The target is UPF0251 protein SAMN05660652_01375, from bacteria: MARPIKCRRIDCMPASSYYKPAGIPLRDLDEVVLGMDELEAMRLTDLEGLYQADAAERMGVSRQTIGNILNRAHTKIADALLNGKALRIEAETSSEREESEESEENTVTP

The starting design is a 93-residue minibinder: PSAAARAQSLLDQAAPIAEQLGKIYKNPTKRSLAEITDHERRIAVLDRAARKERSEEEEMILAKLIIKIIEKLLRLLRVRVEAAIASGKASNQ

A model of the two together, with the target as the first chain:
């Protein structure tokens, strides 16, 4: 398992846990938050190619629940991409309102 | 470079494509089809690069997903633009 350079110490909250449009400062962007269930459902179906029924079984949810999760996830991503919003992953616990551009996590010289 | 840095590079390259998607989505024109074709080629290059990445870090997973979703959105946008053009041509005889 490859690790980012921050993983050499501890990690869990990388500054790069988000996507944003080019050319617009993060503080000027509306933000969409992607939940961990949404990320995992997409990883299993969109990246690994599992059918929704198989992904649901893996995640311990019903087939209806996986469909709802995927609908929410795809809507959130499409919204962010088409409307120029930032997309952040819930798994990190910082930057819920806004990523601090000068945050010590991002600019600390190790 | 680290996996996180490679993931960020992929995202930085994908972001301008997503921005153009948004512009076309809001104001499609006949030139939009050629632009979509160009963006489909560019995203395919990024998708190939992303598929070669072996890292399972969250940053790389996000990059791969964003690229895949952009590819899907371009396909949907093409259909939407084609329909808009065809409807205008059929109506404006």
């Amino acid at each position: 398992m490859a690790r980012p350079i921050k993983c050499r110490r501890i990690d869990c909250m990388p500054a790069s846990s988000y996507y944003k449009p080019a050319g617009i400062p993060l503080r000027d962007l509306d933000e969409v938050v992607l939940g961990m269930d949404e990320l995992e459902a997409m990883r299993l179906t969109d990246l690994e190619g599992l059918y929704q029924a198989d992904a649901a079984e893996r995640m311990g949810v019903s087939r209806q629940t996986i469909g709802n999760i995927l609908n929410r996830a795809h809507t959130k991503i499409a919204d962010a991409l088409l409307n120029g919003k930032a997309l952040r992953i819930e798994a990190e616990t910082s930057s819920e309102r806004e990523e601090s551009e000068e945050s010590e996590e991002n600019t600390v010289t190790p | 470079p680290s996996a996180a840095a490679r993931a960020q590079s992929l995202l930085d390259q994908a972001a301008p494509i997503a921005e153009q998607l948004g512009k076309i989505y809001k104001n499609p024109t006949k030139r939009s089809l050629a632009e979509i074709t160009d963006h489909e080629r560019r995203i395919a290059v990024l998708d190939r690069a992303a598929r070669k990445e072996r890292s399972e870090e969250e940053e790389m997973i996000l990059a791969k997903l964003i690229i895949k979703i952009i590819e899907k959105l371009l396909r949907l946008l093409r259909v939407r633009v084609e329909a808009a053009i065809a409807s205008g041509k059929a109506s404006n005889q």

The site is largely hydrophobic. Binder helix 3 lies across target Leu39, Met42, Leu47, Ile77 and Leu81, also meeting the target's charged Arg43 and Asp46 and its strand residue Ile89. Binder helix 1 covers target Tyr19, in a loop, and target Leu82.

All structures and outcomes here are computed predictions, with no laboratory measurement behind them. Each design is built from, and compared with, the best one so far: the parent.

## Design 1: p.Leu65Trp

The binder with p.Leu65Trp is predicted to bind far less avidly than the parent. In helix 3, binder Leu65 nestles against target Met42 and Leu47. With tryptophan there, no reliable bound arrangement emerges, plausibly because the double ring is too large for the space. Leucine stays.

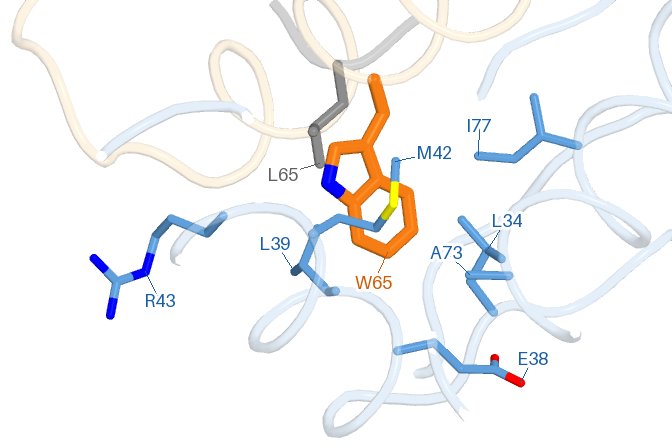
Close-up of p.Leu65Trp, with the old side chain gray, the new one orange, and target residues including Leu39, Met42 and Ile77 blue. Throughout, dashed lines are the polar contacts of just the one model drawn; the text follows the consensus of the predictions, so the two can differ.

## Design 2: positions 21, 25, 66 and 72

Applied together, p.Leu21Phe, p.Tyr25Asp, p.Ile66Leu and p.Lys72Ala are expected to yield a much looser binder. Binder Leu21 and Tyr25 originally rest on target Leu82, binder Ile66 meets target Leu81, and binder Lys72 forms a salt bridge with target Asp46. The mutant cannot be placed with confidence, so the cause is unresolved, and the set is dropped.

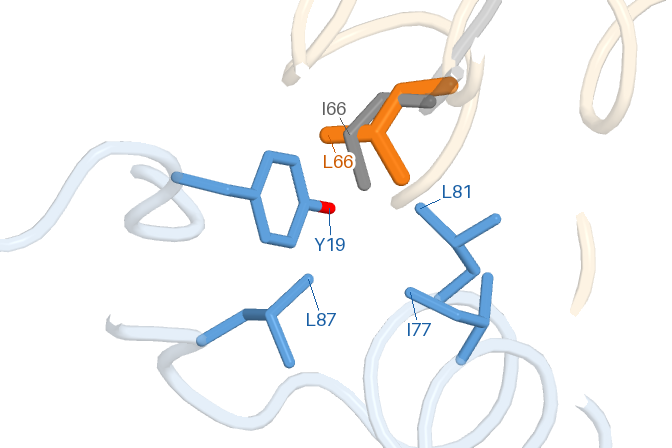
The p.Ile66Leu mutation beside target Tyr19, Ile77, Leu81 and Leu87.

## Design 3: p.Ile69Lys

The prediction for p.Ile69Lys is strongly affinity-enhancing. In helix 3, binder Ile69 contacts target Ile77 and Leu81; lysine keeps both and adds target Ala78. Lysine has a long hydrocarbon stem, which may follow this nonpolar surface better than a branched side chain while leaving its charge exposed. This design becomes the parent.

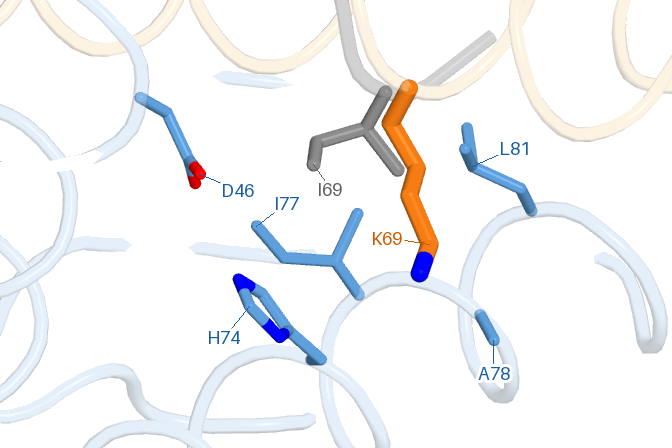
The p.Ile69Lys mutation with target Asp46, His74, Ile77, Ala78 and Leu81.

## Design 4: p.Ser9Val

Modeling suggests that, with p.Ser9Val, the binder retains about the same affinity. Neither side chain at this helix 1 position makes lasting contact with the target, which probably explains the indifference. The parent is kept.

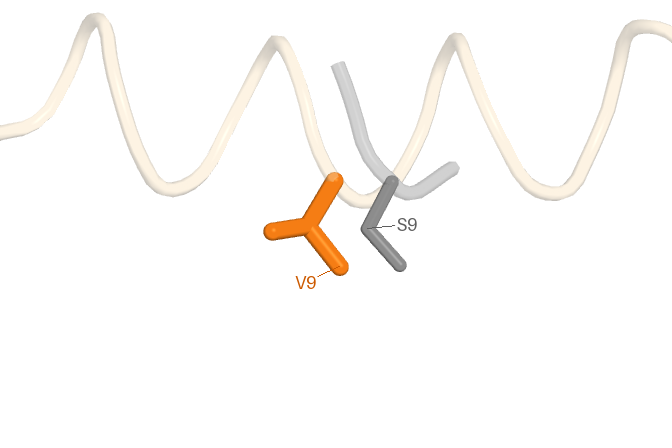
The p.Ser9Val mutation, with no target residue near enough to draw.

## Design 5: positions 18, 26, 61 and 69

The binder with p.Ala18Val, p.Lys26Leu, p.Ile61Asp and p.Lys69Phe is expected to bind far less avidly. Binder Val18 sits more snugly on target Tyr19 and Leu81, but binder Asp61 loses target Leu39, and binder Phe69 trades target Ala78 for His74. Binder Leu26 has no steady partner, and binder Tyr25 leaves target Leu82. Lost hydrophobic packing may outweigh the gains, and none of the four is kept.

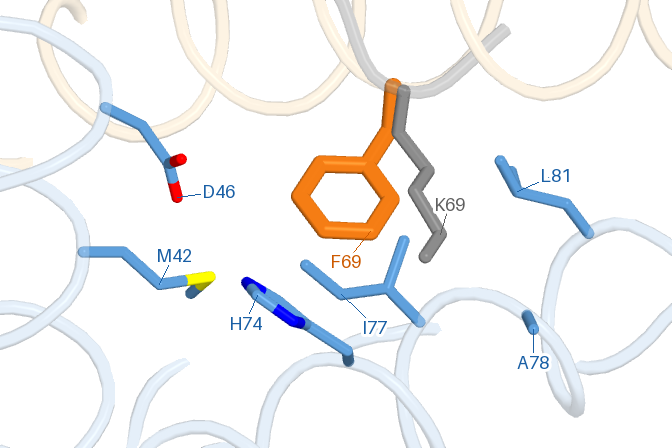
The p.Lys69Phe mutation among target residues including His74, Ile77, Ala78 and Leu81.

## Design 6: p.Leu21Val

On its own, p.Leu21Val is predicted to yield a looser binder. In helix 1, binder Leu21 leans on target Leu82, which the shorter valine only grazes. Binder Glu19 also loses its packing on target Pro21 and its hydrogen bond to the backbone of target Ala22. Valine seems to lack the reach, so leucine remains.

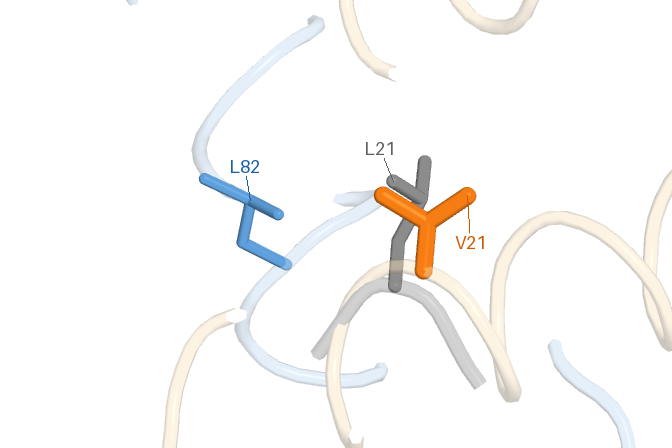
The p.Leu21Val mutation next to target Leu82.

## Design 7: p.Ile61Phe

The computed effect of p.Ile61Phe is sharply affinity-reducing. In helix 3, binder Ile61 spans target Leu39 and Arg43, while phenylalanine holds only the arginine. Binder Lys69 also loses target Ala78, although binder Ile66 gains target Leu87. The rigid ring may fit poorly and disturb its neighbors, and it is not adopted.

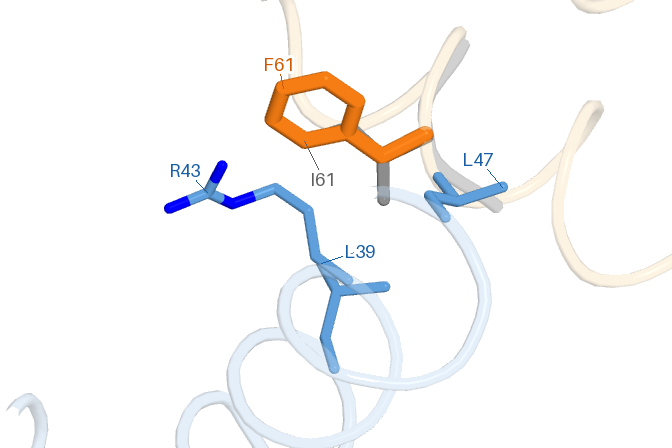
The p.Ile61Phe mutation with target Leu39, Arg43 and Leu47.

## Design 8: positions 4, 11, 14 and 35

Modeling suggests that, with p.Ala4Pro, p.Leu11Phe, p.Ala14Leu and p.Glu35Ile, the binder gains affinity. In helix 1, binder Leu11 contacts only target Tyr19, whereas phenylalanine reaches target Tyr18 too. The new binder Leu14 brushes target Tyr19, and positions 4 and 35 stay off the interface. Elsewhere, binder Ala15 replaces binder Glu19 against target Pro21, and binder Leu62 gains target Leu87.

An aromatic ring against the tyrosines is an appealing explanation, but no mutation is tested alone. All four pass into the new parent.

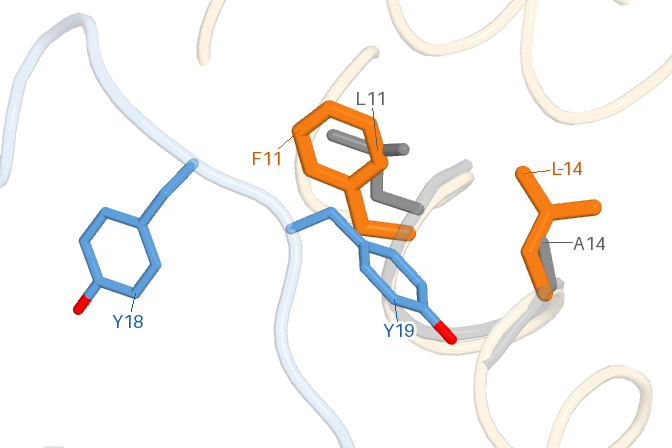
The p.Leu11Phe and p.Ala14Leu mutations with target Tyr18 and Tyr19.

## Design 9: positions 58, 62, 66 and 70

The binder with p.Glu58Val, p.Leu62Phe, p.Ile66Asn and p.Ile70Thr, all in helix 3, is predicted to bind far less avidly. Binder Val58 exchanges target Leu39 for Ile89, binder Phe62 spreads across more of the target, and the whole binder shifts. Binder Asn66 merely skims target Tyr19 and Leu81, where isoleucine sits firmly, while position 70 stays marginal. A polar amide probably suits that hydrophobic patch poorly. The parent stands.

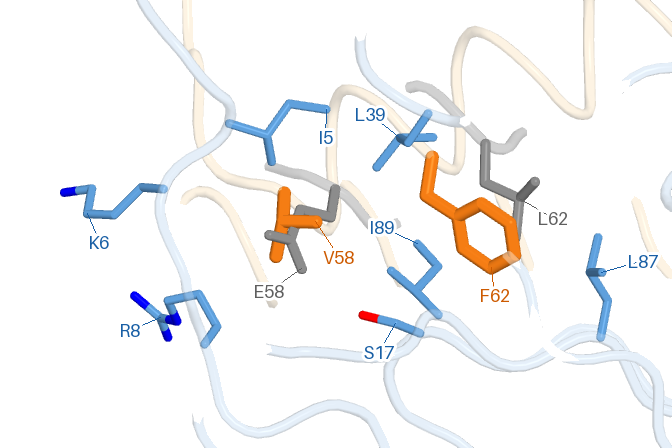
The p.Leu62Phe and p.Glu58Val mutations near target residues including Ser17, Leu39, Leu87 and Ile89.

## Design 10: positions 4, 18, 61 and 62

Combining p.Pro4Met, p.Ala18Ile, p.Ile61Glu and p.Leu62Ile is expected to yield a much looser binder. Binder Glu61 forms a salt bridge with target Arg43 but gives up target Leu39, and binder Ile62 loses leucine's hold on target Leu87 and Ile89. Binder Ile18 adds target Tyr19, position 4 stays clear, and the binder changes its seating. New charge pairing apparently cannot repay the lost packing, and the set is discarded.

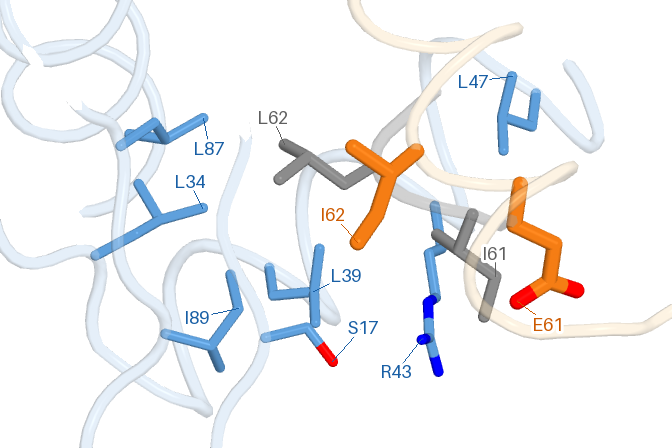
The p.Leu62Ile and p.Ile61Glu mutations with target residues including Leu39, Arg43, Leu87 and Ile89.

## Design 11: positions 21, 61, 65 and 73

The prediction for p.Leu21Phe, p.Ile61Val, p.Leu65Ile and p.Leu73Phe is affinity-reducing. Binder Val61 and Ile65 keep their predecessors' partners, binder Phe21 presses more firmly on target Leu82, and position 73 moves from that leucine to target Ala78 and Leu81. Binder Lys69 swaps target Ala78 for polar bonds to target Asp46 and His74, while binder Ile66 loses target Leu81. These mixed changes identify no single cause, and the parent is retained.

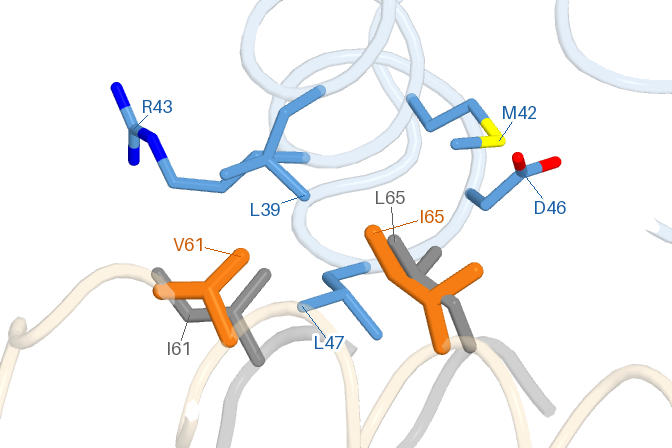
The p.Leu65Ile and p.Ile61Val mutations with target Leu39, Met42, Arg43, Asp46 and Leu47.

## Design 12: positions 15, 18, 66 and 70

Modeling suggests that, with p.Ala15Thr, p.Ala18Val, p.Ile66Ala and p.Ile70Val, the binder loses a great deal of affinity. Binder Thr15 replaces packing on target Tyr19 and Pro21 with a hydrogen bond to the tyrosine. Binder Ala66 loses that same tyrosine and hardly reaches target Leu81, and binder Phe11 slips off target Tyr18. Contacts at binder positions 18 and 70 hold steady. A gap left by shrinking isoleucine could contribute; nothing is carried forward.

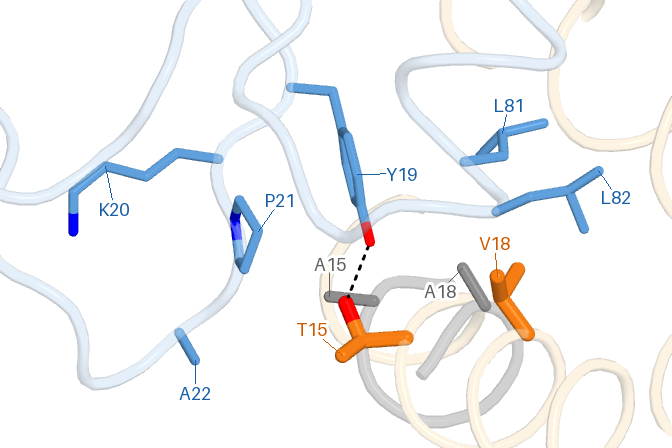
The p.Ala15Thr and p.Ala18Val mutations beside target residues including Tyr19, Pro21 and Leu81.

## Design 13: p.Leu62Ala

The binder with p.Leu62Ala is expected to bind less avidly than the parent. Binder Leu62 covers the target's strand residues Leu87 and Ile89, but alanine reaches only the latter, and binder Ala15 loses target Pro21. This isolated change suggests that leucine's length helps fill the space against the strand. Leucine is kept.

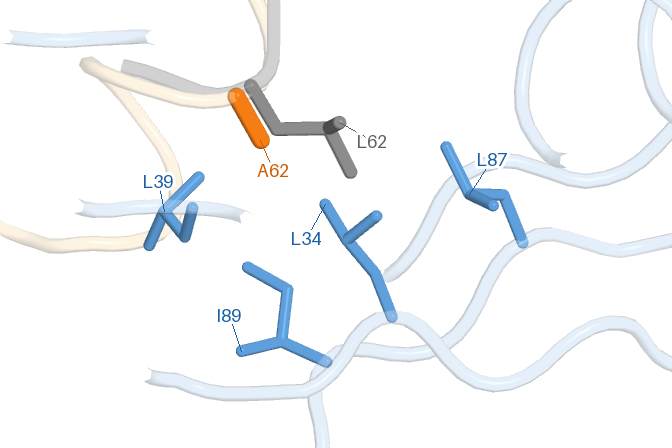
The p.Leu62Ala mutation with target Leu34, Leu39, Leu87 and Ile89.

## Design 14: positions 26, 59, 62 and 66

Together, p.Lys26Tyr, p.Glu59Arg, p.Leu62Val and p.Ile66Ala are predicted to yield a far looser binder. Binder Tyr26 and Arg59 turn faint contacts into hydrogen bonds with target Asn83 and Ser17, respectively. However, binder Val62 trades target Leu87 for Leu39, and binder Ala66 again gives up close packing on target Tyr19 and Leu81. Bonds at the rim seem unable to offset a thinner hydrophobic center, so the parent remains.

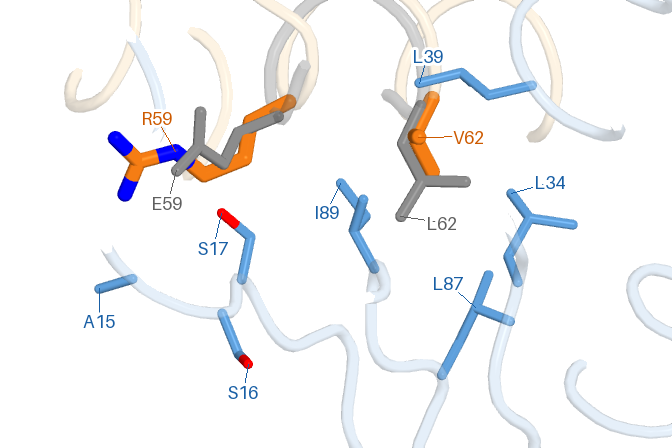
The p.Leu62Val and p.Glu59Arg mutations near target residues including Ser17, Leu39, Leu87 and Ile89.

## Design 15: p.Leu76Glu

The computed effect of p.Leu76Glu is roughly affinity-neutral. This helix 3 position has no stable target contact before or after, so the new charge is probably accommodated in water. The mutation is not retained.

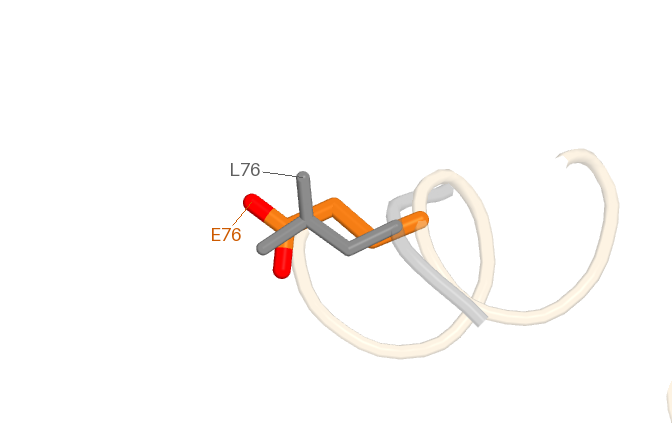
The p.Leu76Glu mutation, with no target residue close enough to show.

## Design 16: positions 18, 25, 59 and 64

Modeling suggests that, with p.Ala18Glu, p.Tyr25Phe, p.Glu59Asp and p.Lys64Thr, affinity falls steeply. Binder Phe25 and Thr64 preserve contact with target Leu82 and Leu47, respectively, and binder Asp59 hydrogen-bonds to target Ser17. Where alanine meets only target Leu81, binder Glu18 also pushes against target Tyr19 and Pro21, while binder Ala15 loses the tyrosine. Burying a charge there may be costly, though this is not isolated. The set is dropped.

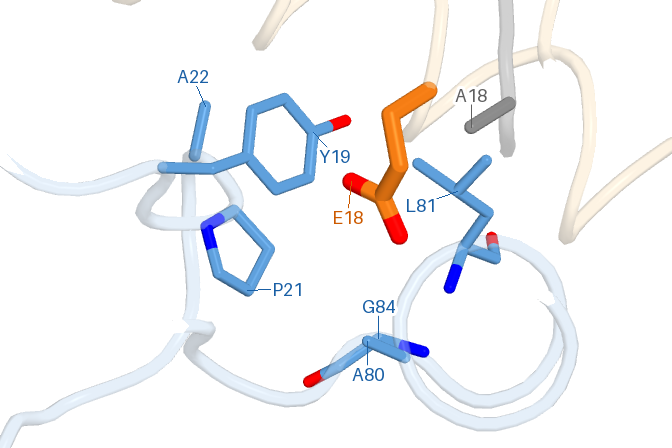
The p.Ala18Glu mutation among target residues including Tyr19, Pro21 and Leu81.

## Design 17: p.Gln8Met

The binder with p.Gln8Met is predicted to bind about as avidly as the parent. Either side chain at this helix 1 position only grazes target Tyr18, so the extra hydrophobicity seems to go unused. Glutamine stays.

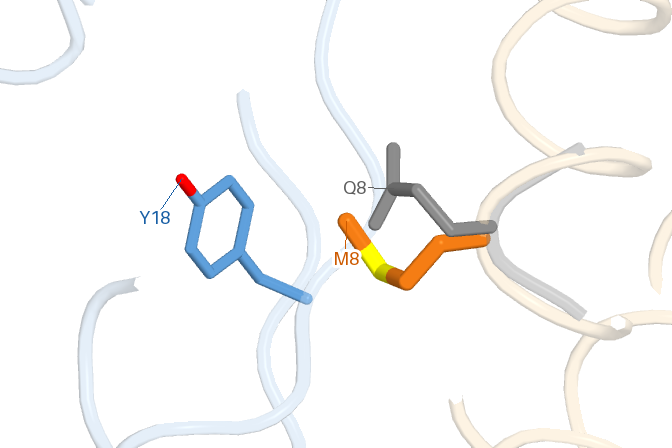
The p.Gln8Met mutation beside target Tyr18.

## Design 18: positions 15, 58, 59 and 64

Applying p.Ala15Met, p.Glu58Met, p.Glu59His and p.Lys64Met is expected to yield a looser binder. Binder Met15 adds target Lys20 and Ala22 to alanine's partners, and binder Met58 exchanges target Leu39 for Ile89. Binder His59 settles on target Ser17, and binder Met64 keeps target Leu47. The contacts do not readily explain the loss, and the parent is unchanged.

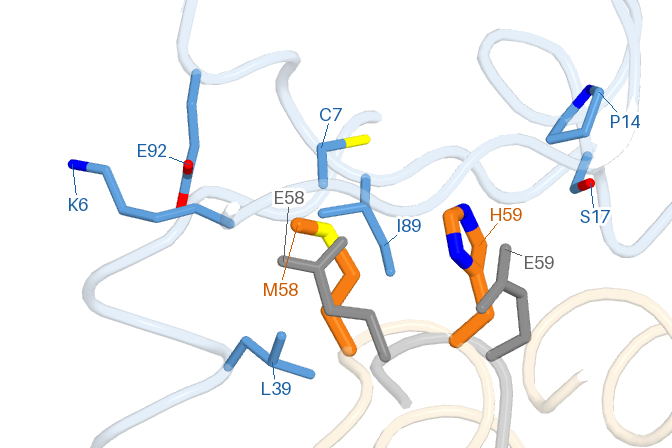
The p.Glu58Met and p.Glu59His mutations with target residues including Ser17, Leu39 and Ile89.

## What this target wants

The best overall is Design 8, which carries p.Ala4Pro, p.Leu11Phe, p.Ala14Leu, p.Glu35Ile and p.Ile69Lys. Its interface is modeled with confidence, and it is predicted to bind far better than the starting design.

Its sequence is: PSAPARAQSLFDQLAPIAEQLGKIYKNPTKRSLAIITDHERRIAVLDRAARKERSEEEEMILAKLIIKKIEKLLRLLRVRVEAAIASGKASNQ

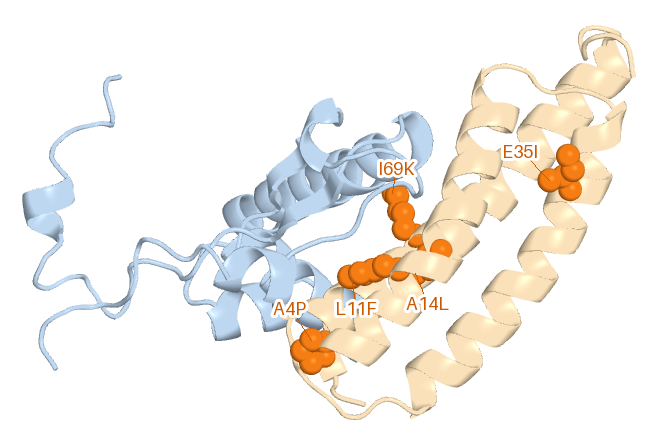
The whole final complex, with the target pale blue, the binder pale orange, and side chains that differ from the start as orange spheres.

Along binder helix 3, the predictions favor medium-sized aliphatic side chains: Ile61 against target Leu39 and Arg43, Leu62 against target Leu87 and Ile89, Leu65 against target Met42 and Leu47, and Ile66 against target Tyr19 and Leu81. They strongly prefer lysine over isoleucine at binder position 69, lying along target Ile77, Ala78 and Leu81.

In binder helix 1, they favor leucine over valine at 21. The best design also has phenylalanine at 11 against the target's tyrosines, small alanines at 15 and 18, and tyrosine at 25 on target Leu82, though the evidence for these comes only from combined mutations.

The predictions argue against large rings at binder positions 61 and 65 and against trimming 62. More tentatively, they disfavor acids at 18 or 61 and small or polar residues at 66. Single changes at the peripheral positions 8, 9 and 76 make little difference, and added hydrogen bonds or salt bridges do not rescue designs that give up central hydrophobic packing.